# Substitutions in a minibinder against a bacterial DUF4269 domain-containing protein

Target, DUF4269 domain-containing protein: MENQFRNINYLEEGNTRRKSAYKLLKKLKLFEILNNYNPVLVGTIPIDIDISNSDLDIICQVYNHDAFEKTIIQFYKNYDIFHIERQFIGGLETTFSSFKHDDFYIEVFGQSKPVFNQNGYRHMIIEKKILDLGGEKLKEEIKKLKRAGMKTEPAFAKYLGLKGDPFEEILKLSLLSEEELFRFVRG

Starting binder: MSELLKRALSNESAYREFRRAYREYLEALERGEISPGELPEDSPFSPEELEAFREFEEQQKAR

All structures and effects on binding described here were computed, not measured.

## Round 1: S13D/R23I

After S13D/R23I, modelled binding moved downward relative to the starting design, which remained the incumbent. In binder helix 2, S13 had hydrogen-bonded to target H123 and rested on F167, while R23 had formed salt bridges with target D55 and E107. The variant could not be placed reliably, so the loss of those bridges was only a possible cause.

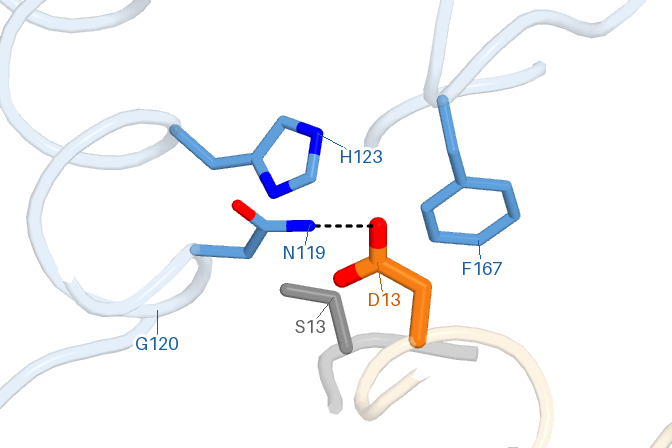
S13D near target N119, H123 and F167, with the old side chain gray, the new one orange and target residues blue. Dashes in these pictures mark polar contacts in a single prediction; the description keeps to bonds found in a majority of the models.

## Round 2: R23I/E30R

For this binder, R23I/E30R was predicted to hinder binding and was discarded. Binder E30 had made no stable contact, whereas R23 had lain against target Y105 while pairing with D55 and E107. No dependable pose emerged, but the overlap with round 1 cast suspicion on R23I in this background.

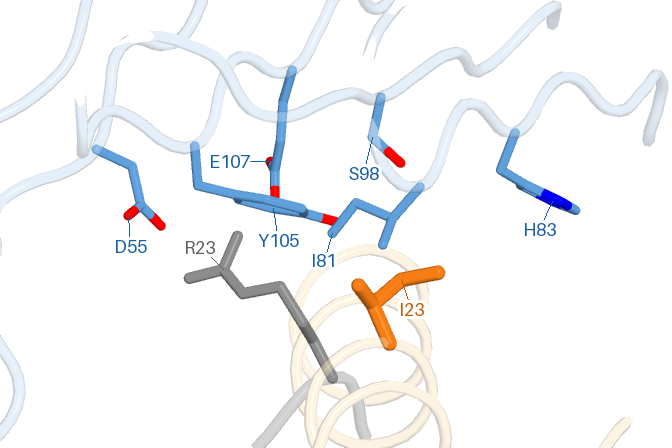
R23I near target D55, Y105 and E107.

## Round 3: E12A/A14F/R63T

After E12A/A14F/R63T, computed affinity was lower, and the incumbent stood. Binder E12 had formed a salt bridge with target K113 and a hydrogen bond to the N119 backbone, neither possible for an alanine side chain. Binder R63 had hydrogen-bonded to target R86 and Q87, and binder A14 had no steady partner. The variant's placement was uncertain, and the effects could not be separated.

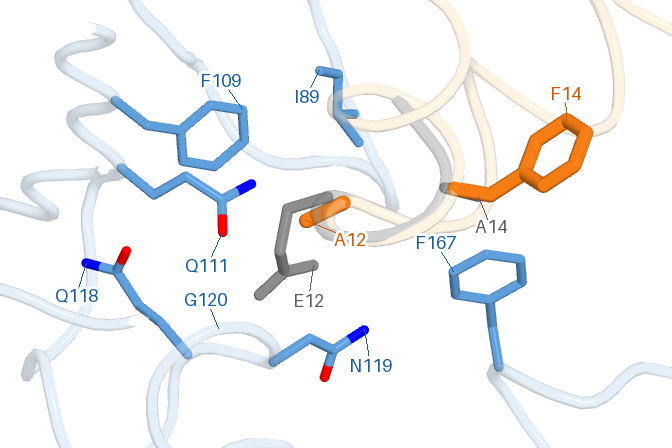
E12A/A14F near target F109, Q118, N119 and F167.

## Round 4: L4Y/E38S/Q60A

Had L4Y/E38S/Q60A been adopted, the target would have been held more weakly, according to the model. Binder positions 4 and 38 made no lasting contact before or after, and alanine removed only the glancing approach of Q60 to target E85 and Q87. The contacts did not explain the decline.

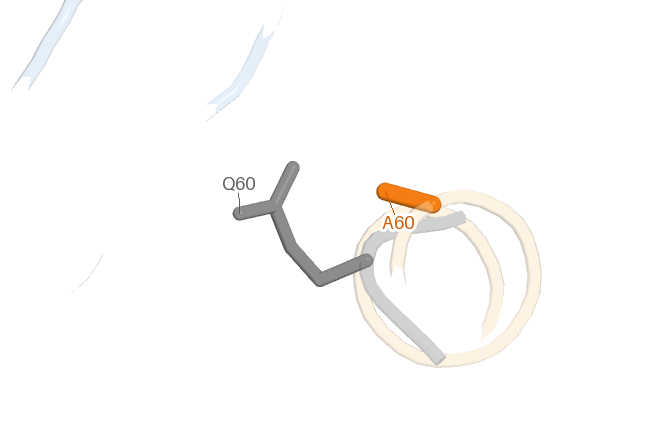
Q60A, with the old binder laid onto the new pose and no target residue close enough to draw.

## Round 5: S13D/R63S

The binder with S13D/R63S was a stronger predicted hit and became the incumbent. Binder D13 kept serine's contacts with target H123 and F167 and added packing and a hydrogen bond with N119, whose amide suits a carboxylate acceptor. Binder S63 gave up arginine's hydrogen bonds. D13 therefore seemed the likelier contributor, although it was never tested alone.

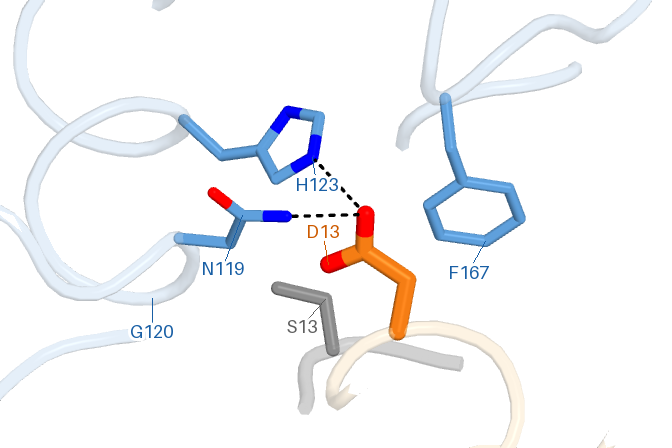
S13D beside target N119, G120, H123 and F167.

## Round 6: R23I/E30R

Per the model, R23I/E30R probably lowered affinity by a large margin, and it was not kept. Binder I23 lay against target F96 and Y105 but could not replace the salt bridges to D55 and E107. A new bridge from binder R30 to target D80 apparently did not compensate.

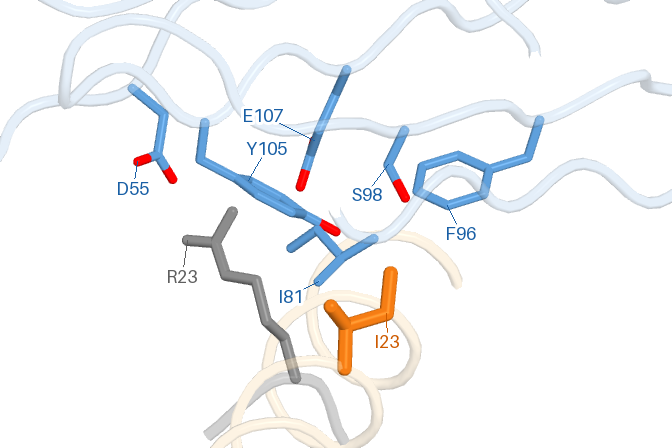
R23I among target D55, F96, Y105 and E107.

## Round 7: S10E/E30R/Q59L

Modelled binding moved upward after S10E/E30R/Q59L, and all three substitutions were carried forward. Binder E10 lost serine's backbone hydrogen bond with target G90, R30 grazed target I81, and L59 brushed target Q87 as glutamine had. Binder R19 gained packing against target E85, but these small shifts offered no clear explanation.

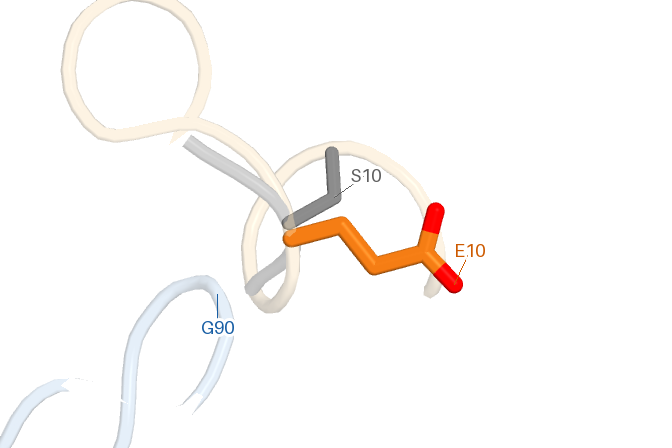
S10E beside target G90.

## Round 8: R16V/L39P

R16V/L39P was roughly binding-neutral in the prediction, so the incumbent stayed. Binder V16 retained arginine's packing against target F109 but lost its salt bridge with D57, and binder R7 lost its bridge to target D165. Binder loop position 39 stayed off the interface. The charge at position 16 appeared dispensable in this background.

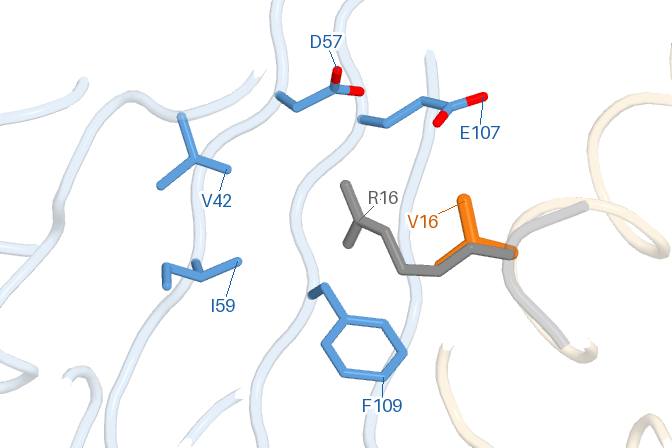
R16V near target D57, E107 and F109.

## Round 9: E17L/R23I/Q60I

After E17L/R23I/Q60I, predicted affinity was higher, and the variant became the incumbent. Binder L17 kept contact with target F167 and added K151, whose long aliphatic stem can suit leucine. Binder I23 exchanged arginine's salt bridges for packing against target H83, and I60 replaced hydrogen bonds to target E85 and Q87 with packing against E85.

Nearby, binder R16 shifted from target F109 to F96, and R19 gained hydrogen bonds to target S98 and the F96 backbone. This rearrangement or the accompanying substitutions may explain why I23 was now accommodated.

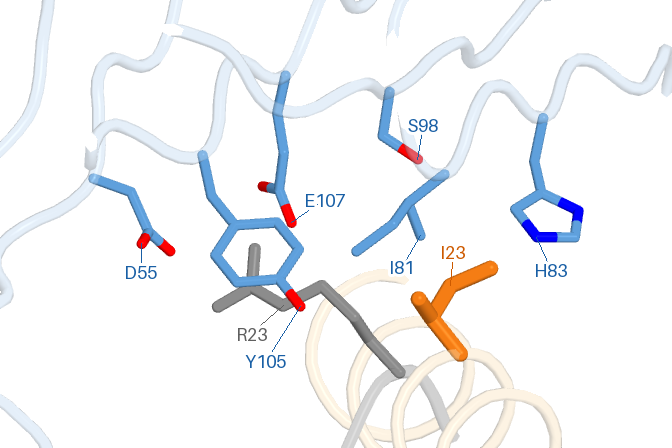
R23I near target D55, H83, S98 and E107.

## Round 10: E10S/R30E/I60Q

With E10S/R30E/I60Q, the target was expected to be held far more weakly, and these reversions were rejected. Contacts at binder positions 10 and 30 remained marginal or absent. Binder Q60 only skimmed target E85, where isoleucine had packed, and R19 lost its hydrogen bonds to target F96 and S98. This suggested, without isolating it, a supporting role for I60.

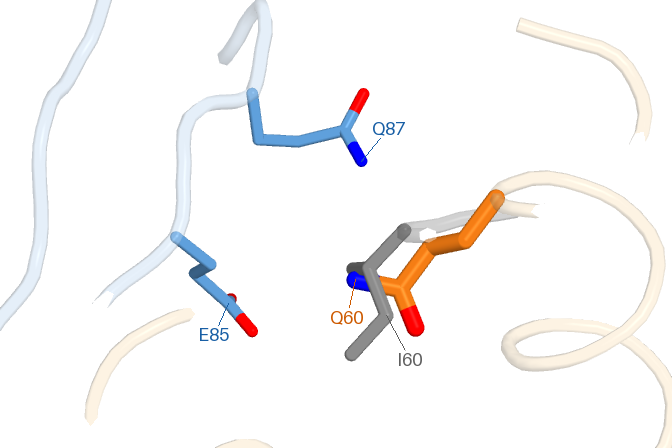
I60Q beside target E85 and Q87.

## Round 11: L9I/R16I/F56Y

The binder with L9I/R16I/F56Y was a much weaker predicted hit and was dropped. Binder I16 rested on target F109, forfeiting arginine's salt bridges with D57 and E107. Binder I9 kept the backbone hydrogen bond with target G90 but left Q87, while Y56 added a hydrogen bond to target E85. Binder R19 again lost its bonds to target F96 and S98. R16 may have mattered more than in round 8, since it now also engaged target E107.

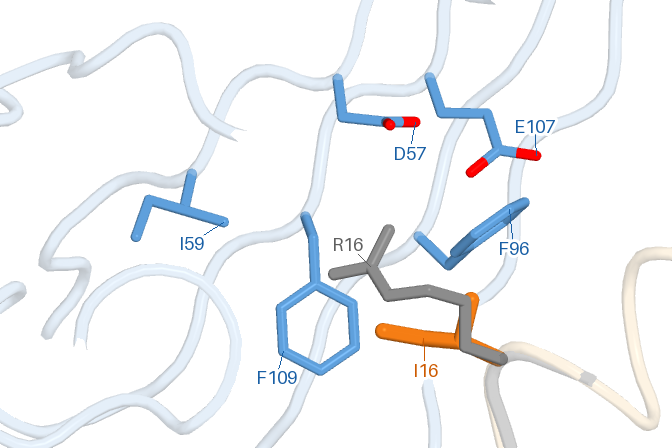
R16I among target D57, F96, E107 and F109.

## Round 12: L17E/L26Q/S63R

Per the model, L17E/L26Q/S63R probably lowered affinity, leaving the incumbent in place. Binder E17 preserved packing against target K151 and F167 and even formed a salt bridge with K151; binder positions 26 and 63 stayed peripheral. However, binder R19 lost its salt bridge and packing with target E85, which may have outweighed the new ion pair.

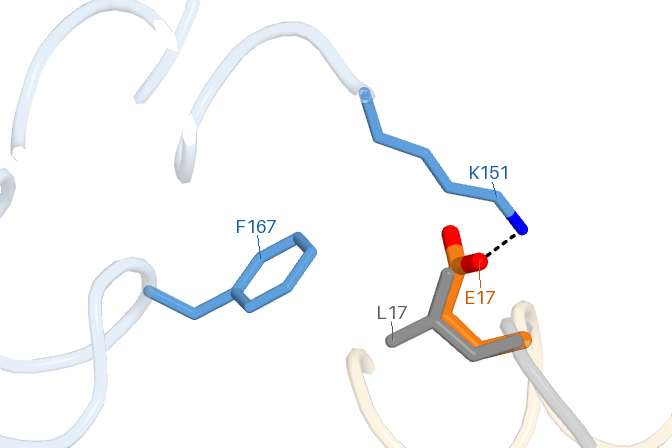
L17E beside target K151 and F167.

## Round 13: L17A/L26E/E27T

Computed binding moved downward after L17A/L26E/E27T, which was set aside. Binder A17 no longer reached target K151 or F167, and T27 only grazed target I81, where glutamate had packed. The shorter side chains plausibly cost more than a new hydrogen bond from binder E26 to target H83 returned.

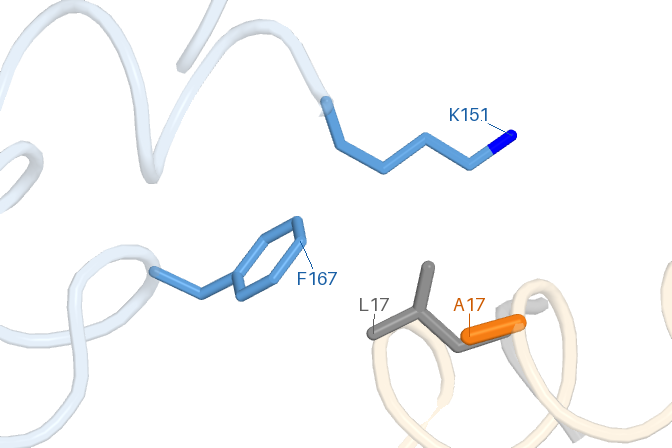
L17A near target K151 and F167.

## Round 14: R16H/I23Y/S63E

R16H/I23Y/S63E hindered predicted binding and was not retained. Binder H16 stayed against target F96 but, being shorter and largely uncharged, lacked the bridges to D57 and E107. That loss may have dominated, since binder Y23 kept target H83 and added a hydrogen bond to E85, while binder E63 bonded to target R86 and Q87. Binder R19 also lost its bond to the target F96 backbone.

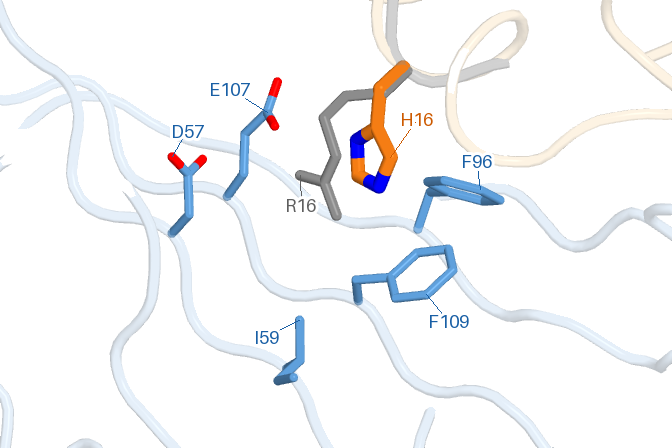
R16H near target D57, F96 and E107.

## Round 15: Y15F/R30Q

After Y15F/R30Q, modelled affinity was lower, and the incumbent was kept. Binder F15 still lay on target I89 and F96 but lost tyrosine's hydrogen bond to E85 and its packing against Q87. Binder Q30 gained contact with target I81, so the missing hydroxyl seemed the likelier cause.

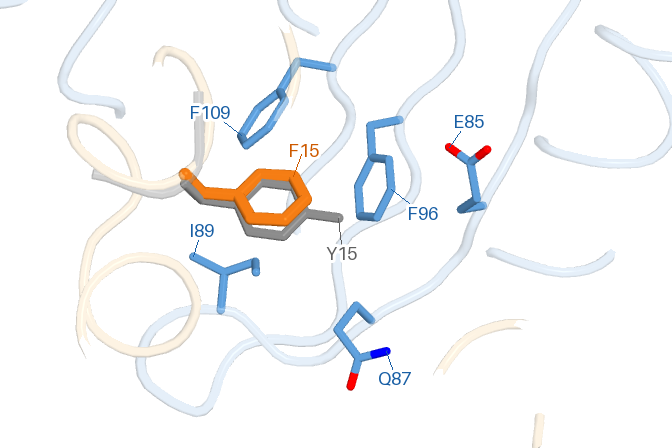
Y15F among target E85, Q87, I89 and F96.

## Round 16: E12H/R19N

Adopting E12H/R19N was predicted to loosen the hold on the target greatly, so the incumbent remained. Binder H12 hydrogen-bonded to target Q111 but lost glutamate's links to K113 and the N119 backbone. Binder N19 still met target E85 and F96, but without the salt bridge or the hydrogen bonds to S98 and the F96 backbone. Either lost charge could have contributed.

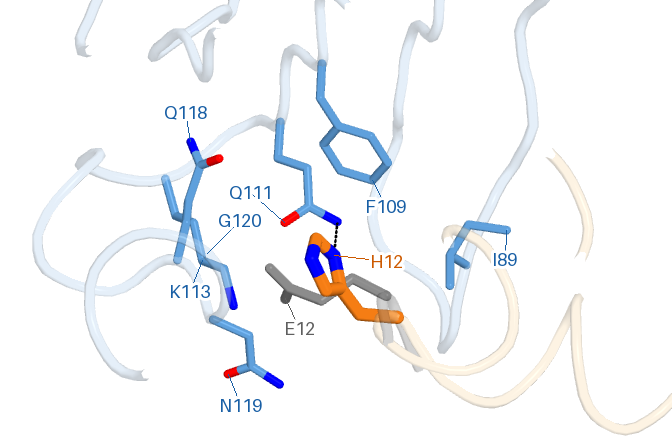
E12H near target F109, Q111, K113 and N119.

## Round 17: L9I/E12L/Y15R

The binder with L9I/E12L/Y15R was a far weaker predicted hit and was discarded. No trustworthy pose was obtained. Binder L9 had packed against target Q87, E12 had paired with target K113, and Y15 had covered target I89 and F96. Removing both the acid and the aromatic ring plausibly undermined this part of the interface.

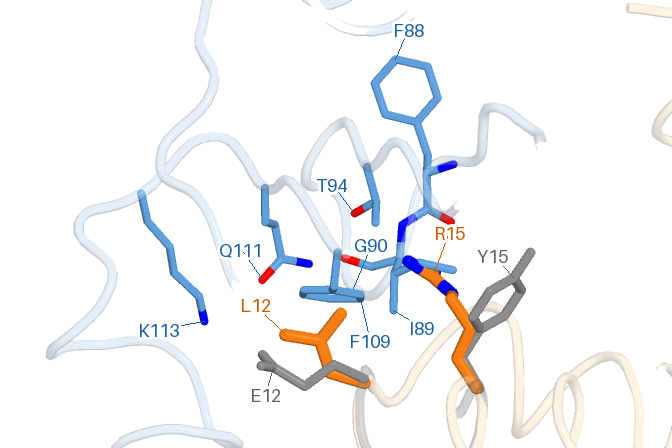
E12L/Y15R, laid onto the earlier design's pose, near target I89, F109 and K113.

## The final design and what the target favors

The best design came from round 9, carried S10E/S13D/E17L/R23I/E30R/Q59L/Q60I/R63S, and was predicted to bind far better than the start, with a confidently modelled interface.

Final binder: MSELLKRALENEDAYRLFRRAYIEYLEALRRGEISPGELPEDSPFSPEELEAFREFEELIKAS

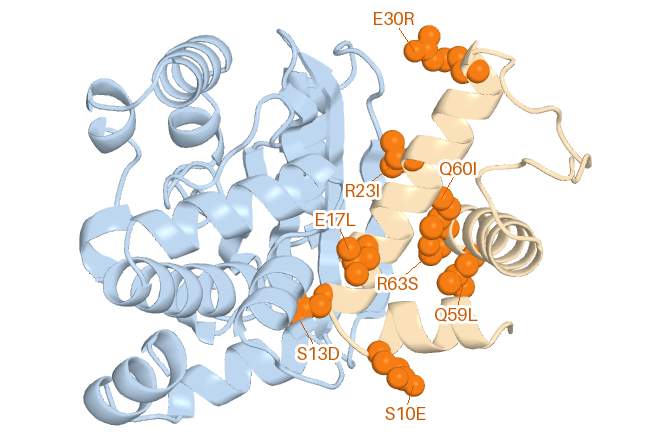
The final complex, with the target pale blue, the binder pale orange and side chains that differ from the start as orange spheres.

Because substitutions came in groups, preferences at single positions remained inferences. The predictions favored an interface carried by binder helix 2, with acids at 12 and 13 facing target K113 and N119. They favored tyrosine at 15, its ring on target I89 and F96 and its hydroxyl on E85. Arginines at 16 and 19 reached target D57, E107, E85 and S98, while binder R20, never varied, paired with target D55.

Nonpolar binder side chains completed the surface: L9 and L59 on target Q87, L17 on target K151 and F167, I23 on target H83, and F56 and I60 on target E85. I23 was favored only when it arrived with L17 and I60.

In the final background, the predictions argued against removing the charges at binder positions 12, 16 and 19, losing the hydroxyl at 15, shrinking L17, or making 17 or 60 polar. New peripheral hydrogen bonds or salt bridges did not rescue variants that gave up these central contacts.